How does a small helical protein hold a surface where oily side chains sit among charged ones? The site on this target, the pentacotripeptide-repeat region of a PRORP domain-containing protein from wheat (Triticum aestivum), is mostly helical, and a binder must cover its nonpolar patches without burying nearby charges unpaired.

Target sequence: MKAALDVLQLMKKNGVNPNVQIFNVVIHGFCCDSKVHQAMAFLTQMVGAGLSPNTVTFNPLISGHCSMGEIKIAIQLLGLMEDYGVLPDRQTYAIFIDAHCEAD

Starting minibinder, 85 residues: SPREGEAELRREMGRSRVSARSAIAFARALRERYGGNYEEVPDNVREVLRVIIRALRRSSSSSSSSSRAALELLEEVLEAIERAR

Predicted structure:
Amino acid sequence: MKAALDVLQLMKKNGVNPNVQIFNVVIHGFCCDSKVHQAMAFLTQMVGAGLSPNTVTFNPLISGHCSMGEIKIAIQLLGLMEDYGVLPDRQTYAIFIDAHCEAD
Amino acid sequence: SPREGEAELRREMGRSRVSARSAIAFARALRERYGGNYEEVPDNVREVLRVIIRALRRSSSSSSSSSRAALELLEEVLEAIERAR
Repeated sequence: MKAALDVLQLMKKNGVNPNVQIFNVVIHGFCCDSKVHQAMAFLTQMVGAGLSPNTVTFNPLISGHCSMGEIKIAIQLLGLMEDYGVLPDRQTYAIFIDAHCEAD
Repeated sequence: SPREGEAELRREMGRSRVSARSAIAFARALRERYGGNYEEVPDNVREVLRVIIRALRRSSSSSSSSSRAALELLEEVLEAIERAR
């Protein structure tokens, strides 16, 4: 996560356009650190840069919100990914079905 | 700009709707995972189902027939889960 964020910032400084893959690594890293709301800011930057999110982008965000008990936001993200033309896949639905949302 | 992009994303999320296709796929995945053992469906999974049903109801007044069919399926699945408890 830190190395990926450093690479992203370096690319921006050198006028190199970031790609979907580097954003996905950063987003996933923040989600793994339980910083899902910070990861949402990188989704915003990705879209603002004209890049197209994919299931690898959305699944960690959905999982992160589920882990925090934010089910309504996770469902809104499910709707949003379809608005971007991204079809939820089996892994997407498993997040909701296999109780990856936090218990307790 | 980052702030303008964040405001637009938040507005898009507020308008986003779960499609009939996704709702049906969720119901199929739920049935595949728990079919025959609905008493074992966790509380948080039932809550997800309720949230999806509420989201579909908000859009059904402007409705396609597929949205109505998806709602009927999800409500049927929820009722079956509740009966199993």

All structures and outcomes here are computed predictions, plausible but never checked by measurement. Each round mutates the current lead, initially the starting design. Residues belong to the binder unless marked as the target's.

What do E6D and Y34W do in round 1?

Result: Predicted affinity decreases sharply. E6 lay against target T44, while Y34 touched target I97 and hydrogen-bonded to its backbone. Aspartate has less reach and tryptophan lacks the hydroxyl, but the variant cannot be placed reliably, so either could be responsible.

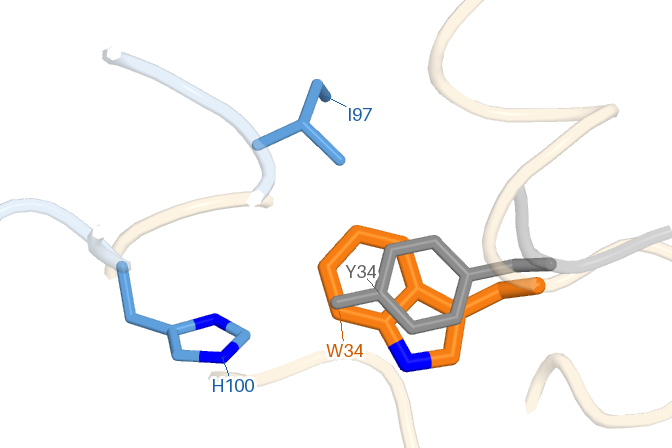
Y34W near target I97 and H100, with the old side chain gray, the new one orange and target residues blue. The close-ups each come from a single predicted structure, whose polar contacts are dashed; the text goes by what most predictions agree on, which may be fewer bonds.

How does round 2 fare with E12D, V18A, F26M and P42R?

Result: The variant is a far poorer predicted binder, with no dependable pose. E12 hydrogen-bonded to target Y84, V18 grazed target I75 and G79, and P42 met target A99. F26, on helix 2, nestled against target Y93, F96 and I97, so losing its ring is one plausible cause.

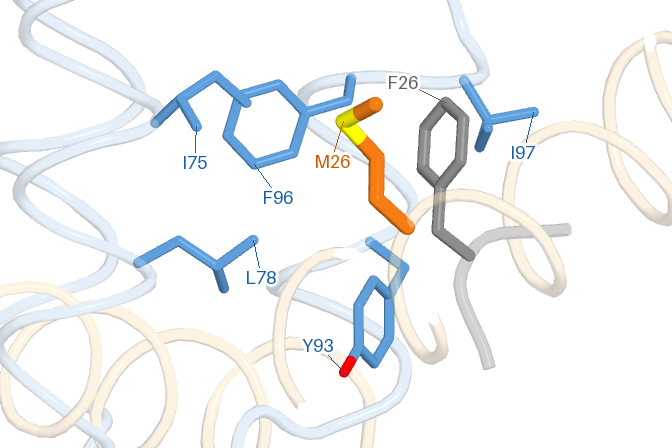
F26M laid onto the earlier pose, near target Y93, F96 and I97.

What follows from E12W and A25I in round 3?

Result: The pair is expected to reduce affinity greatly. Tryptophan removes the helix 1 carboxylate that bonded to target Y84, and isoleucine may crowd target Y93, where the small A25 rested. No trustworthy complex emerges to check either idea.

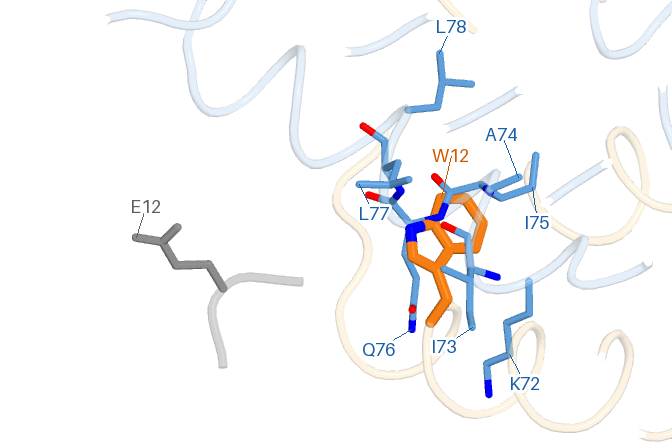
E12W overlaid on the earlier pose, with target residues K72 through L78.

Round 4 combines E6P, L9R, S16P and N44R. What happens?

Result: Predicted affinity increases, and all four mutations enter the current lead. Loop residue S16 touched target G79 and L80 and hydrogen-bonded to target D83. P16 instead rests on target K72, I75 and Q76, and R17 gains a salt bridge to target D83, so proline may stiffen the loop in a useful shape.

There are losses too. Positions 6 and 9 lose steady contact, E12 loses its bond to target Y84, and position 44 trades target A99 and C101 for glancing contact with target C66, G69 and I71. The contacts explain the gain only partly.

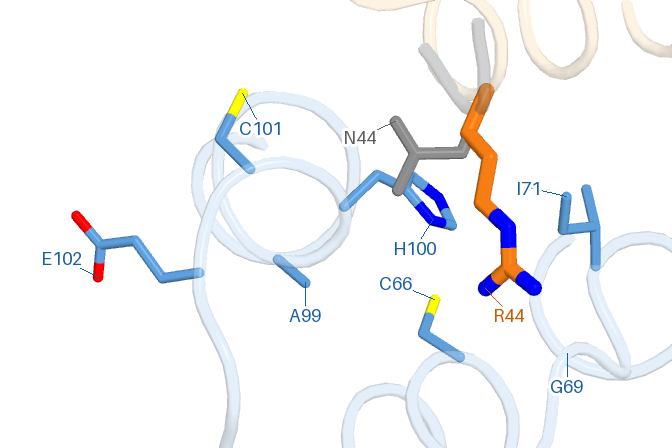
N44R with target C66, G69, I71, A99 and C101.

What is the effect of L30E and I52R in round 5?

Result: Predicted affinity drops steeply, and the binder's placement becomes uncertain. L30 on helix 2 covered target I97, and I52 on helix 3 covered target I75. Both mutations put charge against a nonpolar side chain, which probably makes shedding water costly.

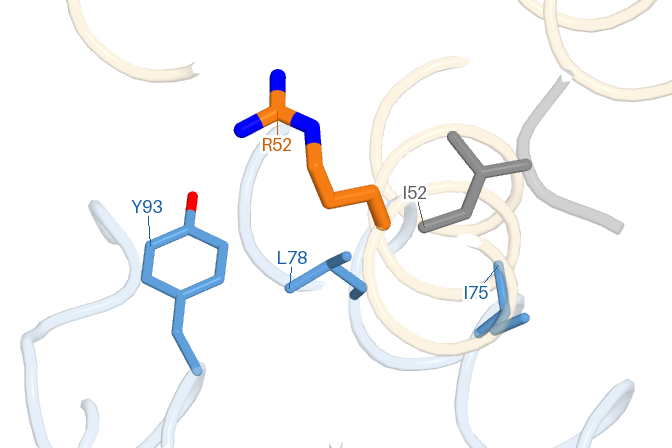
I52R superimposed on the earlier pose, beside target I75, L78 and Y93.

In round 6, how do the ring swaps F26W and Y34H perform?

Result: They give a much poorer predicted binder with no settled pose. Tryptophan may be too large for the space F26 filled beside target Y93, F96 and I97. Histidine, shorter than tyrosine, may fail to reach target I97.

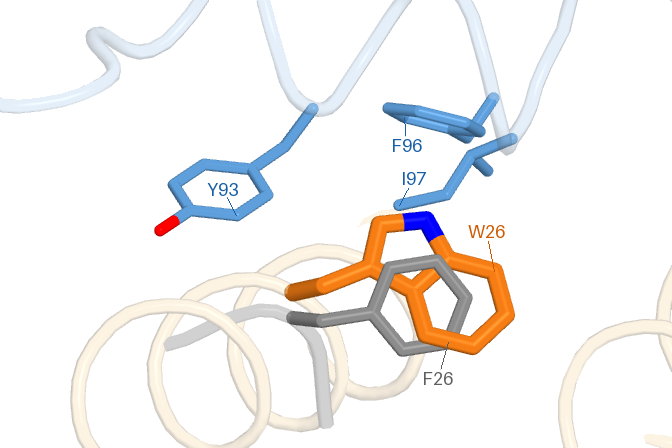
F26W laid onto the earlier pose, with target Y93, F96 and I97.

What about S22D and P42G in round 7?

Result: A large decrease in affinity is predicted, without a reliable structure. S22 hydrogen-bonded to target E82, which would probably repel an aspartate. P42 had no steady contact, though glycine could loosen its loop.

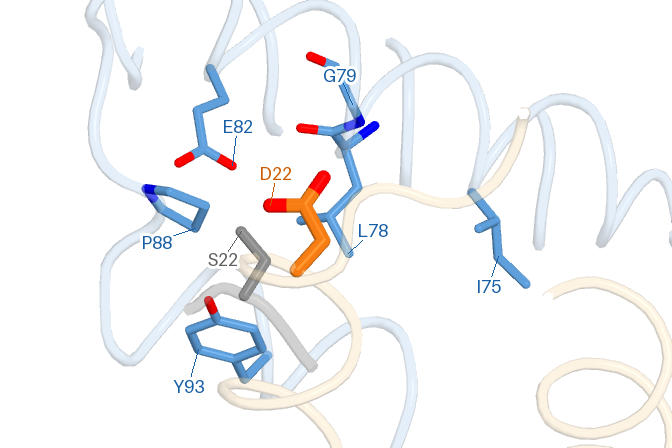
S22D overlaid on the earlier pose, near target E82, P88 and Y93.

Where do R17Y and A29G take round 8?

Result: They are expected to reduce affinity markedly. Tyrosine cannot reproduce the R17 salt bridge to target D83, and glycine may destabilize helix 2, where A29 brushed target Y93 and I97. Without a credible pose, the cause stays open.

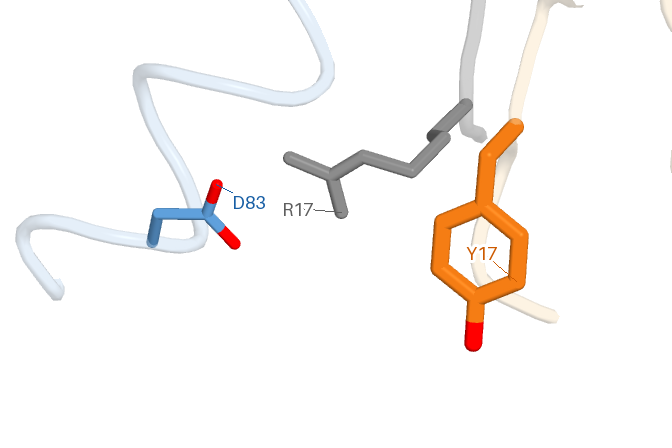
R17Y placed on the earlier pose, with target D83.

Round 9 brings R15T, R33N, Y34M and R44Q. How do they compare?

Result: This is a far poorer predicted binder whose position is unresolved. R15 and R44 touched the target only lightly. R33 and Y34 both lay against target I97, and R33 paired with target D98, making those two mutations the likelier, though unproven, causes.

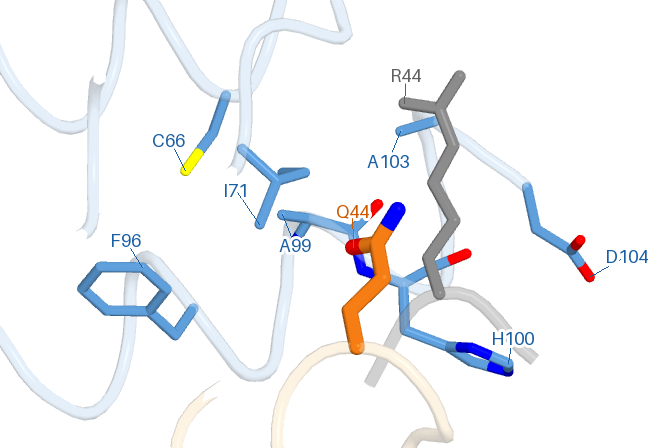
R44Q with target C66, I71, F96 and A99.

What comes of A29V and R33D in round 10?

Result: Predicted affinity falls a long way, and no convincing complex forms. R33D replaces a salt bridge to target D98 with a like charge, which probably repels. Valine also adds a branched side chain near target Y93 and I97, and its share is unknown.

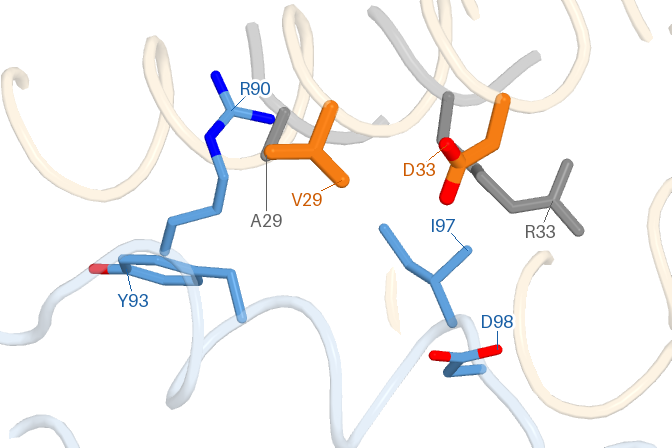
R33D and A29V with target R90, Y93, I97 and D98.

How does the design respond to S22T and A25G in round 11?

Result: The pair is expected to enhance affinity and joins the current lead. T22 keeps the hydrogen bond to target E82 and adds a backbone-mediated one with target Y93. G25 only skims that tyrosine, against which A25 had packed. Removing the methyl may let helix 2 settle differently, but neither mutation is tested alone.

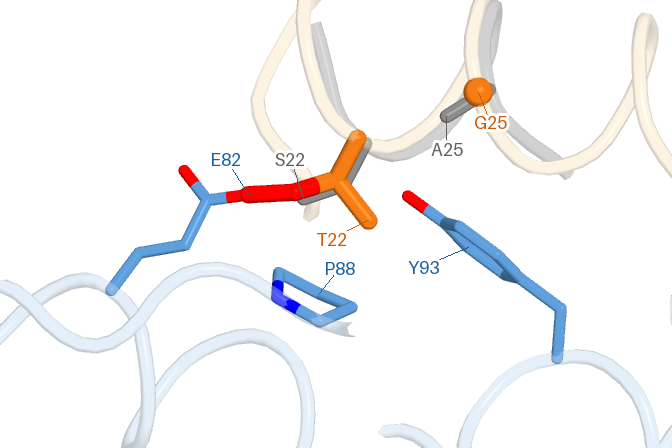
S22T and A25G with target E82, P88 and Y93.

What do A7E, R10L, V51L and R54E change in round 12?

Result: The variant is a better predicted binder and becomes the current lead. The pose shifts, and formerly idle positions on helix 1 engage. E7 meets target M40 and hydrogen-bonds to target T44. L10 lies against target Q76, L77 and L80, a largely nonpolar patch suited to leucine, and has a backbone hydrogen bond with that glutamine. P6 now reaches target L43, T44 and V47.

On helix 3, L51 keeps target I75 and adds target K72, while position 54 still makes no steady contact. The R17 salt bridge disappears, so the broader packing may outweigh it.

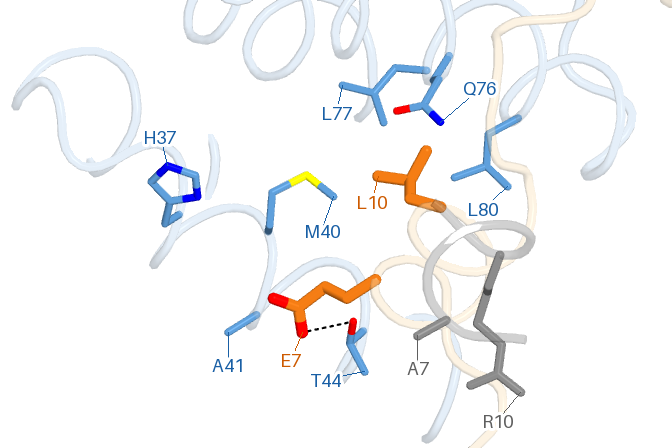
R10L and A7E, with the old binder laid onto the new pose, near target M40, T44, Q76, L77 and L80.

How do R17S and L30V turn out in round 13?

Result: Predicted affinity decreases. Position 17 still grazes target G79, and V30 touches target I97 as L30 did. Valine may fit less snugly or favor the helix less, but the contacts show no clear cause.

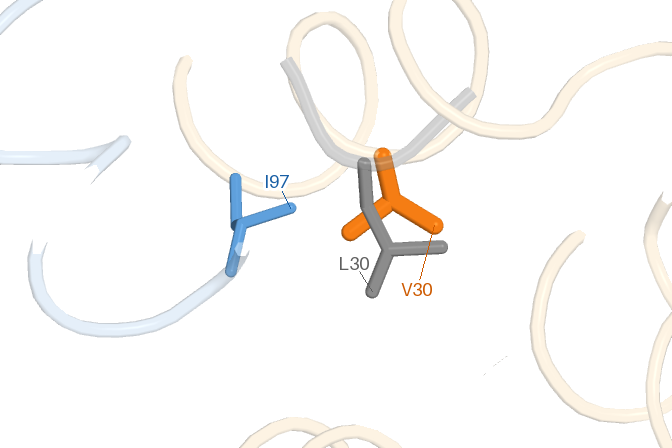
L30V beside target I97.

What happens with A29W and V45D in round 14?

Result: This is a poorer predicted binder. A29 touched target Y93, and W29 extends to target R90, A94 and I97 as well. However, D45 puts a charge against target I97 where valine had been, which may cancel any benefit of the added contact.

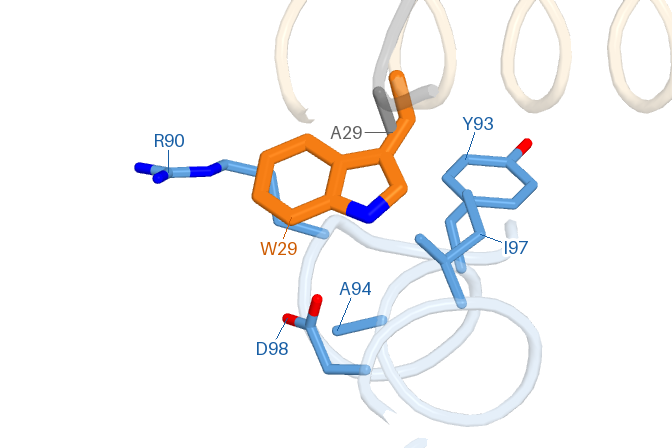
A29W with target R90, Y93, A94 and I97.

Round 15 introduces G5S and P16V. What is their effect?

Result: They are expected to reduce affinity. Position 5 remains marginal, near target T44 and Y84. V16 keeps target K72 and I75 but loses target Q76. Despite some new packing by helix 3, L10 and G14 lose their hydrogen bonds with target Q76, as does E7 with target T44. Proline may have been holding this region in register.

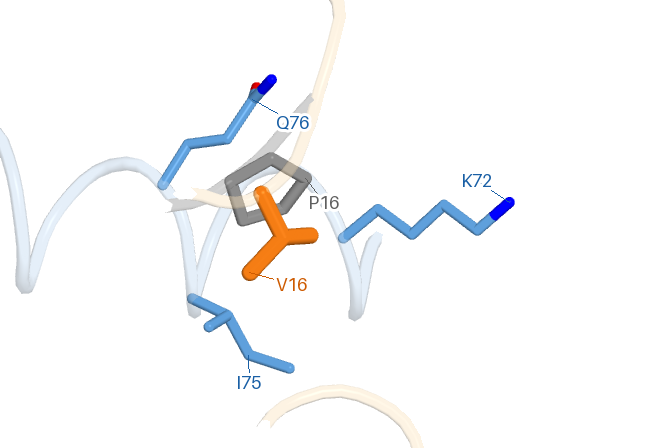
P16V with target K72, I75 and Q76.

What do G5D, Y34S, P42L and A55L yield in round 16?

Result: Predicted affinity decreases greatly, leaving no reliable pose. Serine removes the ring that covered target I97, and leucine adds bulk where A55 just reached target I75. G5 and P42 made little or no contact but may shape their loops. These effects cannot be separated.

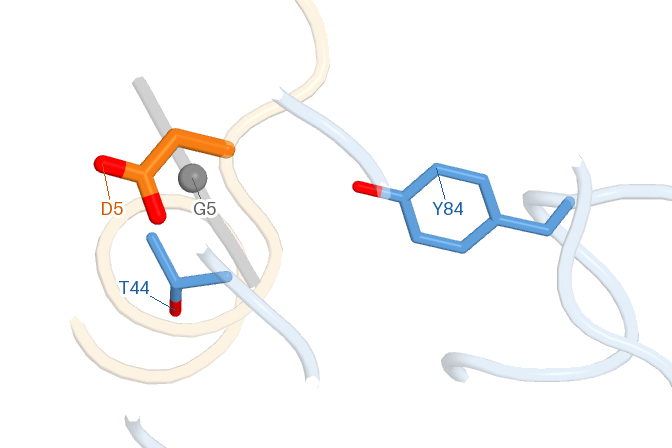
G5D near target T44 and Y84.

How do R17E and V45F fare in round 17?

Result: They make a much poorer predicted binder. E17 grazes target G79 as arginine did, and F45 adds target F96 to its contact with target I97. P42 gains target A99, while P6 loses target Y84. These changes hardly explain so large a drop, though glutamate might repel target D83 or phenylalanine might strain the fit.

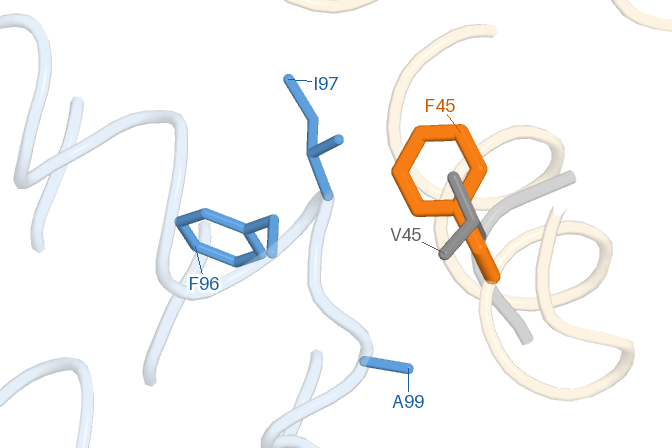
V45F with target F96, I97 and A99.

Which design is best overall?

The lead from round 12, which also carries the mutations of rounds 4 and 11, is a far better predicted binder than the start, and its interface is modelled with confidence.

Final sequence: SPREGPEERLREMGRPRVSARTAIGFARALRERYGGNYEEVPDRVREVLRLIIEALRRSSSSSSSSSRAALELLEEVLEAIERAR

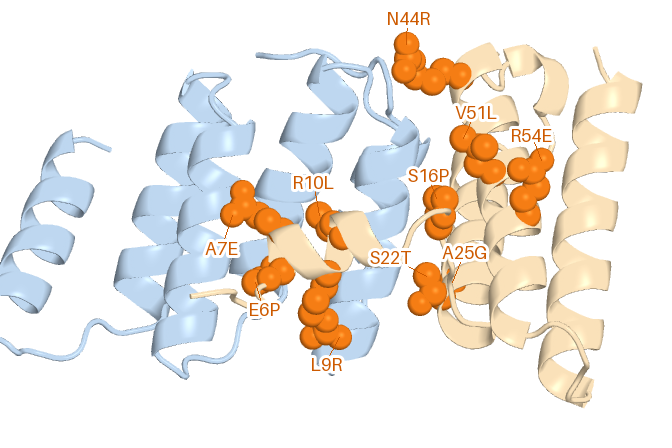
The final complex, with the target pale blue, the binder pale orange and side chains that differ from the start as orange spheres.

What does this target want from a binder?

The predictions favor broad nonpolar contact edged with polar partners, although mutations always came in groups, so individual preferences are inferred. On helix 1, P6, L10 and M13 cover the patch around target L43, V47, L77 and L80, while R9 lies along target L80 and Y84. A rigid P16 and aliphatic L51 and I52 surround target I75. Aromatic F26 and Y34, with aliphatic L30, V45 and V48, cover the patch of target Y93, F96 and I97.

At the edges, the predictions favor hydroxyls at positions 19 and 22 for target E82, glutamates at 7 and 32 for target T44 and R90 respectively, and arginine at 33 for target D98. They disfavor acids facing target E82 or D98, charges replacing the aliphatic residues at 30, 45 or 52, and the replacements tried for P16, F26 and Y34. Extra bulk deserves caution too, since variants with larger rings at 29 or 45 touch more of the target there yet are poorer predicted binders.